# Interface substitutions in an antibody Fv designed against RecJ

The target was a sequence from RecJ, a bacterial exonuclease specific for single-stranded DNA: MTRVLTDRDTGDETLALYAPLDVLAWRYEQLEQAGYPVLVALELAENPGVDLHRACEMLGNGASVEDAVRILV

The starting design was an antibody Fv: VH: QVQLVQSGAEVKKPGASVKVSCKASGYISTKDSIHWVRQAPGQRLEWMGWILIGYDLTRYSQKFQDRVTITRDTSTTTAYMELSSLRSEDTAVYYCALMRTATARLALDIWGQGTMVTVSS VL: DIVMTQSPDSLAVSLGERATINCKSSQSSYTPPLGKNVLAWYQQKPGQPPNLLIYWASTRYSGVPDRFSGSGSGTDFTLTISSLQAEDVAVYYCHQEYGSRSTFGGGTKVEIK

Residues are numbered sequentially along each chain, not by an antibody convention. All structures and binding outcomes described here were predicted, not measured.

The site was largely helical. At its center, target V38, L39 and L42 formed a hydrophobic patch beside the acidic E43. Target L24 and Y28 lay on the light-chain side, while the loop residues G35 and P37 and a helix bearing V65, E66 and V69 faced the heavy chain. Each trial was compared with the parent, meaning the best design up to that point.

## Trial 1: light-chain P33L

Light-chain P33, in CDR-L1, rested against target L24, Y28 and L42. Where P33L was made, predicted affinity slipped, and the starting design remained the parent. The variant could not be placed reliably on the target. Leucine is larger than proline and leaves the backbone freer, so it may have disturbed either the local fit or the shape of the loop.

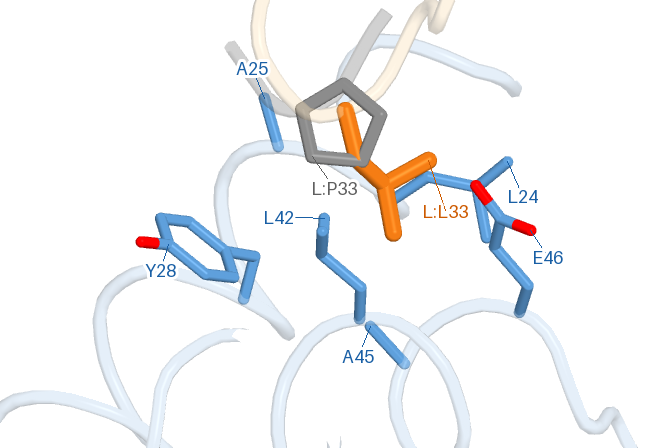
Light-chain P33L laid onto the earlier pose near target L24, Y28 and L42, with the old side chain gray, the new one orange and target residues blue. Here and below, any dashes link polar atoms that lie close in one sampled model; a bond that most other predictions lack is treated as absent in the text.

## Trial 2: light-chain P32L

The neighboring light-chain P32 only grazed target A25. Predicted binding after P32L was better than that of the parent, and the substitution was carried forward. The leucine reached target L21 and L24. A longer aliphatic side chain probably buried hydrophobic surface that the proline had left unused.

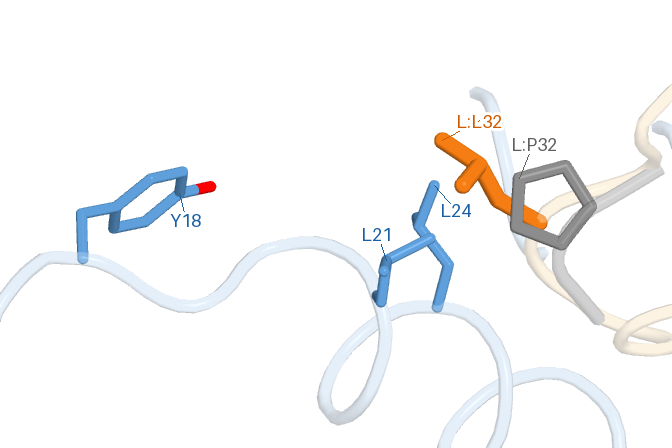
Light-chain P32L with target Y18, L21 and L24.

## Trial 3: heavy-chain L52M

Heavy-chain L52, in CDR-H2, lay against target P37. The L52M variant showed reduced predicted binding and was not kept. Methionine retained P37 and added target L39, while light-chain Y30 lost its contact with target L21. The added reach brought no benefit, perhaps because this position suited the compact, branched shape of leucine.

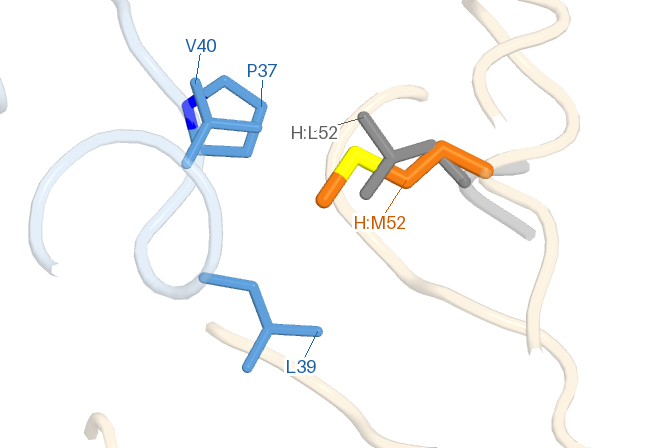
Heavy-chain L52M with target P37, L39 and V40.

## Trial 4: light-chain E97F

Light-chain E97, in CDR-L3, touched target L39. Once E97F was made, the modelled interaction was about as strong as in the parent, which stayed in place. Phenylalanine also touched L39, and light-chain Y30 again lost target L21. Facing a leucine was evidently not enough to make an aromatic ring more useful than glutamate.

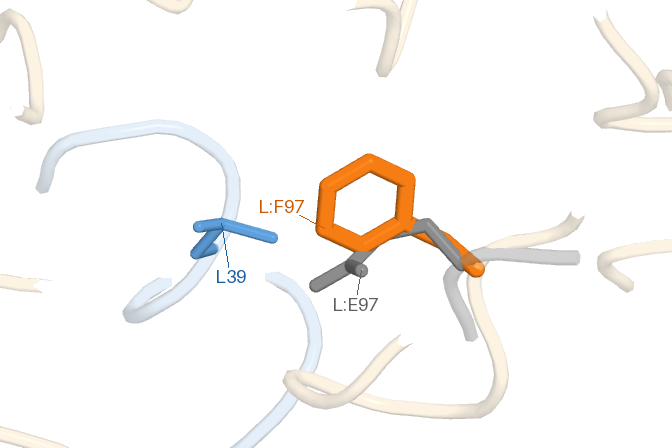
Light-chain E97F with target L39.

## Trial 5: heavy-chain Y55D

Heavy-chain Y55, in CDR-H2, lay across target P37, V65 and E66. The predicted interaction between the target and the Y55D variant benefited greatly, and this variant became the parent.

Aspartate stayed against V65 and E66 and formed hydrogen bonds to the backbone of both. Heavy-chain L57 gained contact with target E66, and heavy-chain L106 with target L39. Light-chain Y30 lost target L21 here too, so that loss did not track the outcome.

Target V65 and E66 begin a helix, where backbone amides lack their usual partners, and a short carboxylate is well suited to capping them. This probably outweighed any repulsion from having heavy-chain D55 and D56 both near the acidic E66.

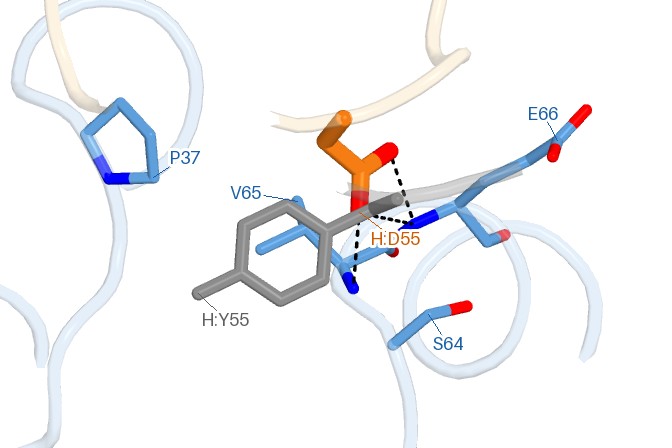
Heavy-chain Y55D with target P37, S64, V65 and E66.

## Trial 6: heavy-chain D56H + L57Y

In CDR-H2, heavy-chain D56 sat near the similarly charged target E66, and heavy-chain L57 contacted target E66 and V69. Where D56H + L57Y was introduced, predicted affinity fell, and the pair was dropped.

Histidine only brushed E66. Tyrosine spread over target V40, V65, E66 and V69 and formed a hydrogen bond with target E43, but heavy-chain D55 lost its packing against E66. The larger ring may have unsettled the helix cap, although the effects of the two substitutions could not be separated.

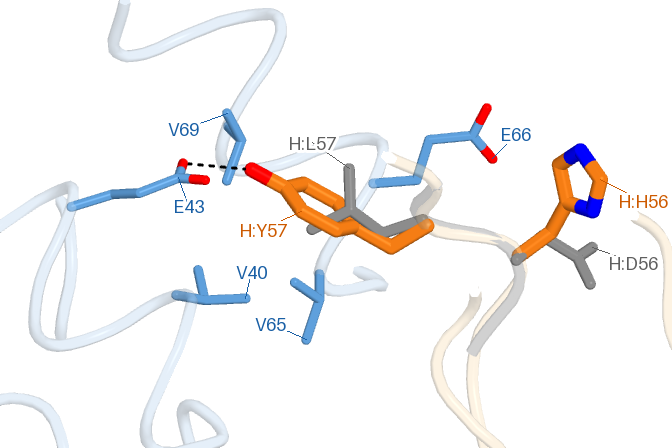
Heavy-chain D56H + L57Y with target V40, E43, V65, E66 and V69, the old binder laid onto the new pose.

## Trial 7: light-chain E97Q

This trial replaced light-chain E97, which touched target L39, with its neutral amide counterpart. Predicted binding after E97Q was on par with that of the parent, and the parent was retained. Glutamine kept the L39 contact, while light-chain S100 lost its hydrogen bond to target E43. Together with E97F, this suggested that neither charge nor aromatic character mattered much here.

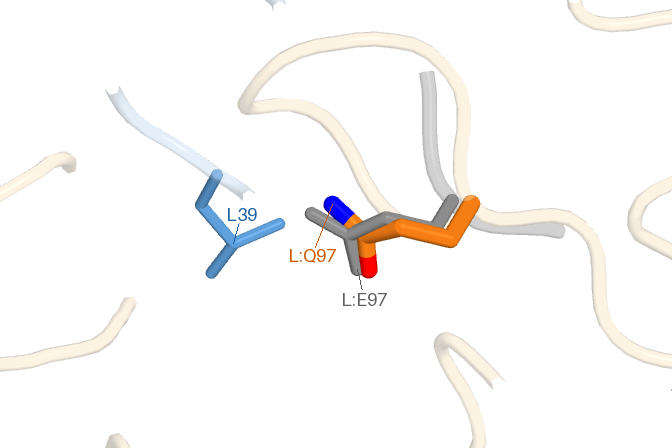
Light-chain E97Q with target L39.

## Trial 8: heavy-chain L52W

Heavy-chain L52, the contact for target P37, was changed to tryptophan. The L52W variant showed greatly reduced predicted binding and was discarded. No dependable arrangement of the complex emerged. The indole was plausibly too large for the space, which agreed with the preference for leucine over methionine.

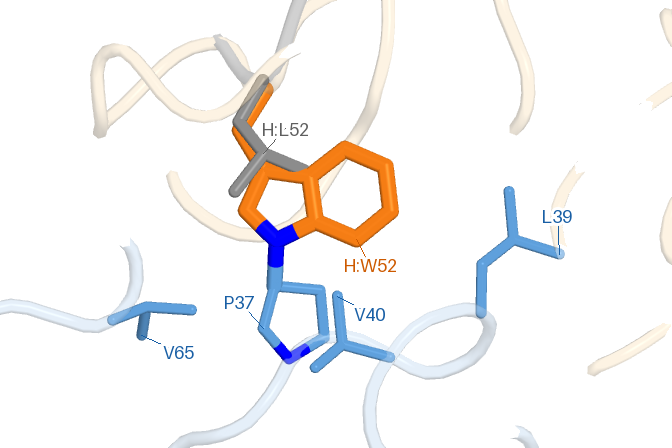
Heavy-chain L52W with target P37, L39, V40 and V65.

## Trial 9: light-chain N37S

Light-chain N37, in CDR-L1, made no consistent contact with the target. Once N37S was made, the predicted interaction was undermined, so asparagine was kept.

Serine did not engage the target either, but the Fv settled in a different position. Light-chain Y30 gained contacts with target L42 and E46, including a hydrogen bond to the latter. Light-chain T31 lost target L42, and light-chain L32 lost target L21 and L24. The asparagine may have acted indirectly, supporting the loop conformation that presented these residues.

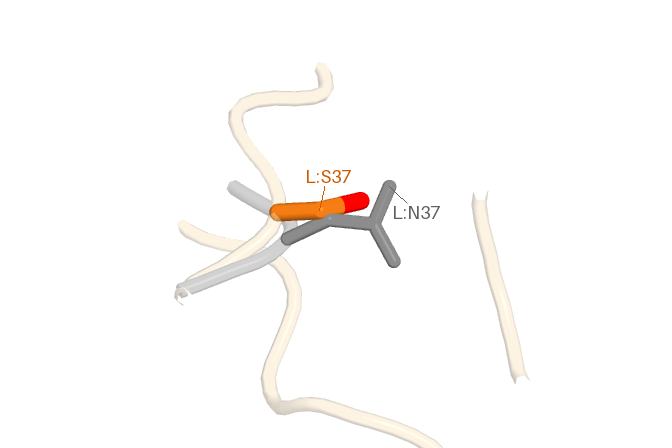
Light-chain N37S, with the old binder laid onto the new pose and no target residue near enough to draw.

## Trial 10: heavy-chain K31Y + M99Y

Heavy-chain K31, in CDR-H1, lay along target G35 and P37, and heavy-chain M99, in CDR-H3, met target L39. The predicted interaction with the K31Y + M99Y variant suffered severely, and neither substitution was retained. The binding mode was too uncertain to interpret. Rigid rings may have crowded spaces that flexible side chains could fit, but either substitution or both could have been responsible.

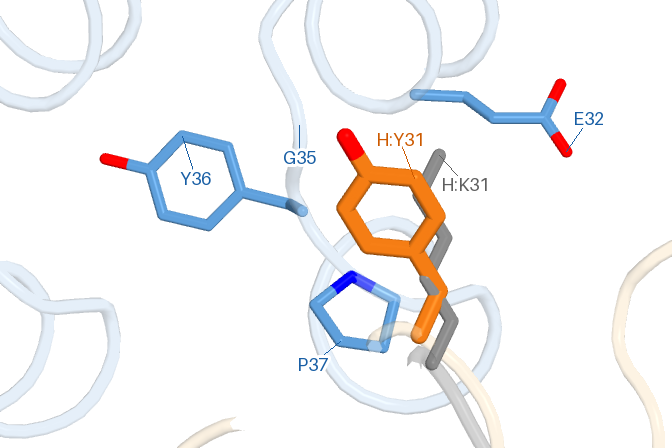
Heavy-chain K31Y with target E32, G35, Y36 and P37.

## Trial 11: heavy-chain L106H + light-chain L32F

Heavy-chain L106, in CDR-H3, covered target V38, L39 and L42, while light-chain L32 contacted target L21 and L24. Where L106H + L32F was made, predicted affinity dropped sharply, leaving the parent unchanged.

Histidine kept V38 and L42 but lost L39. Phenylalanine kept L21 and L24 and extended to target R3 and V4. A polar ring on the central hydrophobic patch was a plausible cost, though neither substitution was tested alone.

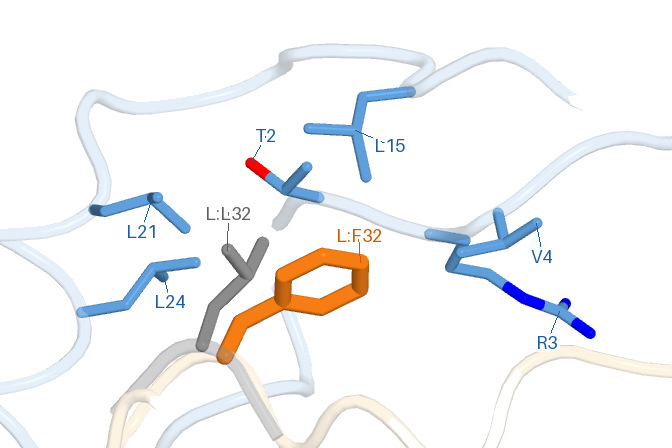
Light-chain L32F with target R3, V4, L21 and L24, the old binder laid onto the new pose.

## Trial 12: heavy-chain D55E

Heavy-chain D55 nestled against target V65 and E66 and was hydrogen-bonded to their backbone. Predicted binding after D55E was worse than that of the parent, and aspartate stayed. Glutamate preserved the backbone bonds, but its packing moved to target S64 and V65, and heavy-chain L57 lost target E66. The extra methylene probably held the loop less snugly against the helix.

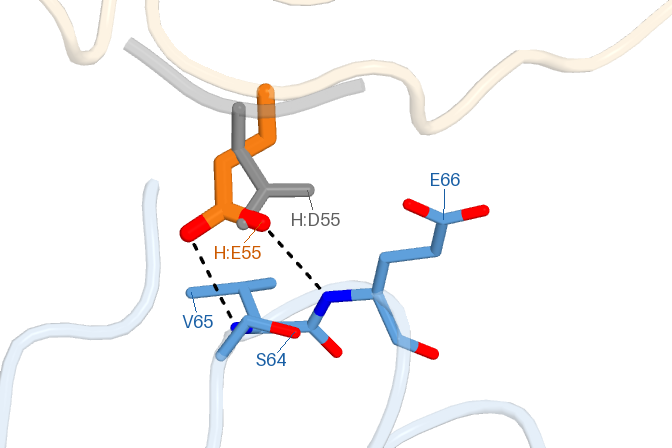
Heavy-chain D55E with target S64, V65 and E66.

## Trial 13: heavy-chain D55G

This trial removed the heavy-chain D55 side chain that bonded to the backbone of target V65 and E66. The D55G variant showed much weaker predicted binding and was set aside.

Glycine made no lasting contact, and the Fv moved on the target. Light-chain T31, L32 and P33 lost target L42, L21 and E46, respectively. These distant losses suggested that aspartate anchored the whole Fv, and that the gain from Y55D involved more than removing a bulky ring.

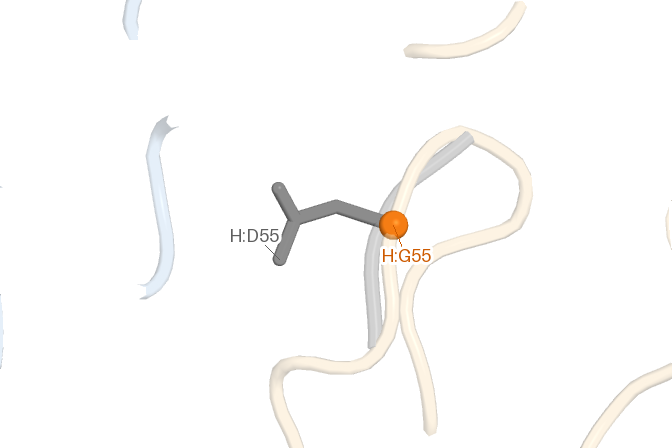
Heavy-chain D55G, with the old binder laid onto the new pose and no target residue within drawing range.

## Trial 14: heavy-chain D56S

Heavy-chain D56 placed a negative charge near target E66. Once D56S was made, the predicted interaction weakened, and the substitution was not adopted. Serine made only marginal contact with E66. Removing an apparent repulsion might have been expected to help, and the contacts did not explain the result.

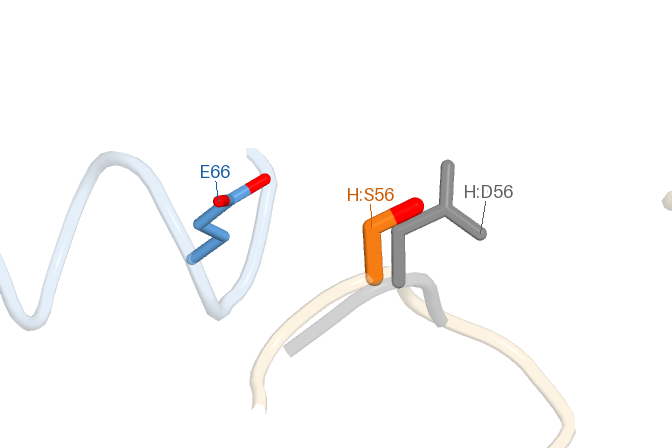
Heavy-chain D56S with target E66.

## Trial 15: heavy-chain L57S

Heavy-chain L57 leaned against target E66 and V69. The predicted interaction with the L57S variant suffered greatly, so leucine was retained. Serine formed a hydrogen bond to the E66 backbone but gave up the packing on both residues. The polar bond apparently could not replace the lost hydrophobic cover. With tyrosine also unhelpful in its paired trial, a medium aliphatic side chain seemed the best fit.

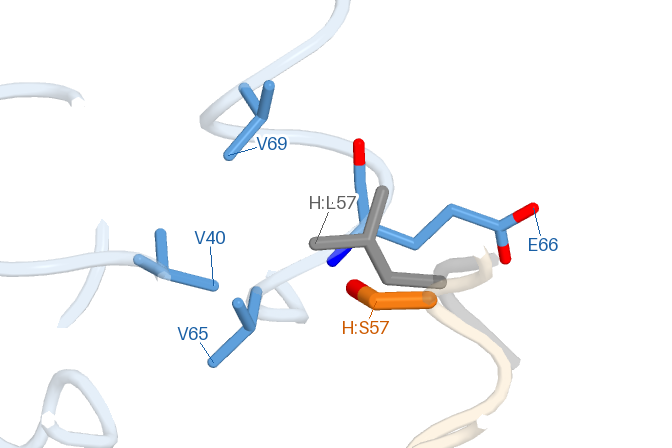
Heavy-chain L57S with target V40, V65, E66 and V69.

## Trial 16: heavy-chain T101D + light-chain Y98R

Heavy-chain T101, in CDR-H3, touched target V38, whereas light-chain Y98, in CDR-L3, had no regular partner on the target. Where T101D + Y98R was made, predicted affinity climbed, and both substitutions were carried forward.

Aspartate contacted target P37 and V38 and formed a hydrogen bond to the V38 backbone, possibly capping another helix. Arginine formed a salt bridge with target E46. Light-chain P33 gained target A25 and lost E46, and light-chain L32 lost target L24. Either new polar interaction could have contributed to the gain.

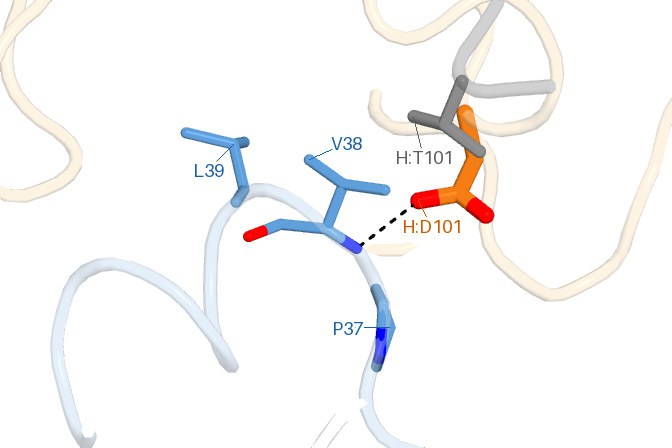
Heavy-chain T101D with target P37, V38 and L39.

## The resulting design

The best design combined heavy-chain Y55D + T101D with light-chain P32L + Y98R: VH: QVQLVQSGAEVKKPGASVKVSCKASGYISTKDSIHWVRQAPGQRLEWMGWILIGDDLTRYSQKFQDRVTITRDTSTTTAYMELSSLRSEDTAVYYCALMRDATARLALDIWGQGTMVTVSS VL: DIVMTQSPDSLAVSLGERATINCKSSQSSYTLPLGKNVLAWYQQKPGQPPNLLIYWASTRYSGVPDRFSGSGSGTDFTLTISSLQAEDVAVYYCHQERGSRSTFGGGTKVEIK

Its predicted binding was far better than that of the starting design, and its interface was modelled with confidence.

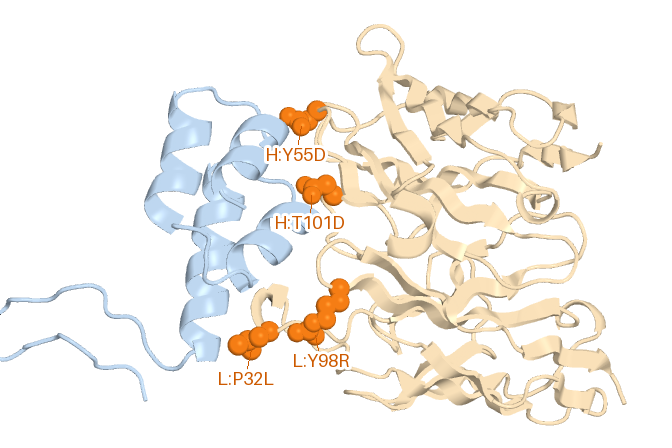
The final complex, with the target pale blue, the binder pale orange and side chains differing from the start as orange spheres.

## What the target wants from a binder

The predictions favored a hydrophobic center held in place by well-positioned polar groups. Heavy-chain W50, M99, A104 and L106 covered target V38 and L39, while light-chain P33 and L34 covered target Y28 and L42. Leucine was preferred at heavy-chain 52, against target P37, and at heavy-chain 57, against target V69. Leucine also helped at light-chain 32, although its contacts did not persist in the final model.

The clearest polar preference was for aspartate at heavy-chain 55, bonded to the backbone of target V65 and E66. Heavy-chain D101, at the target V38 backbone, and light-chain R98, opposite target E46, were favored as a pair. Heavy-chain R59 and light-chain S100 engaged target E43 but were never varied. Light-chain 97 tolerated acidic, neutral and aromatic side chains.

The predictions argued against lengthening or removing the heavy-chain D55 side chain, placing tryptophan at heavy-chain 52 or serine at heavy-chain 57, and replacing light-chain P33 with leucine. Every paired trial that introduced new rings also fared worse. Light-chain N37 and heavy-chain D56 were best left alone, even though one appeared idle and the other repulsive.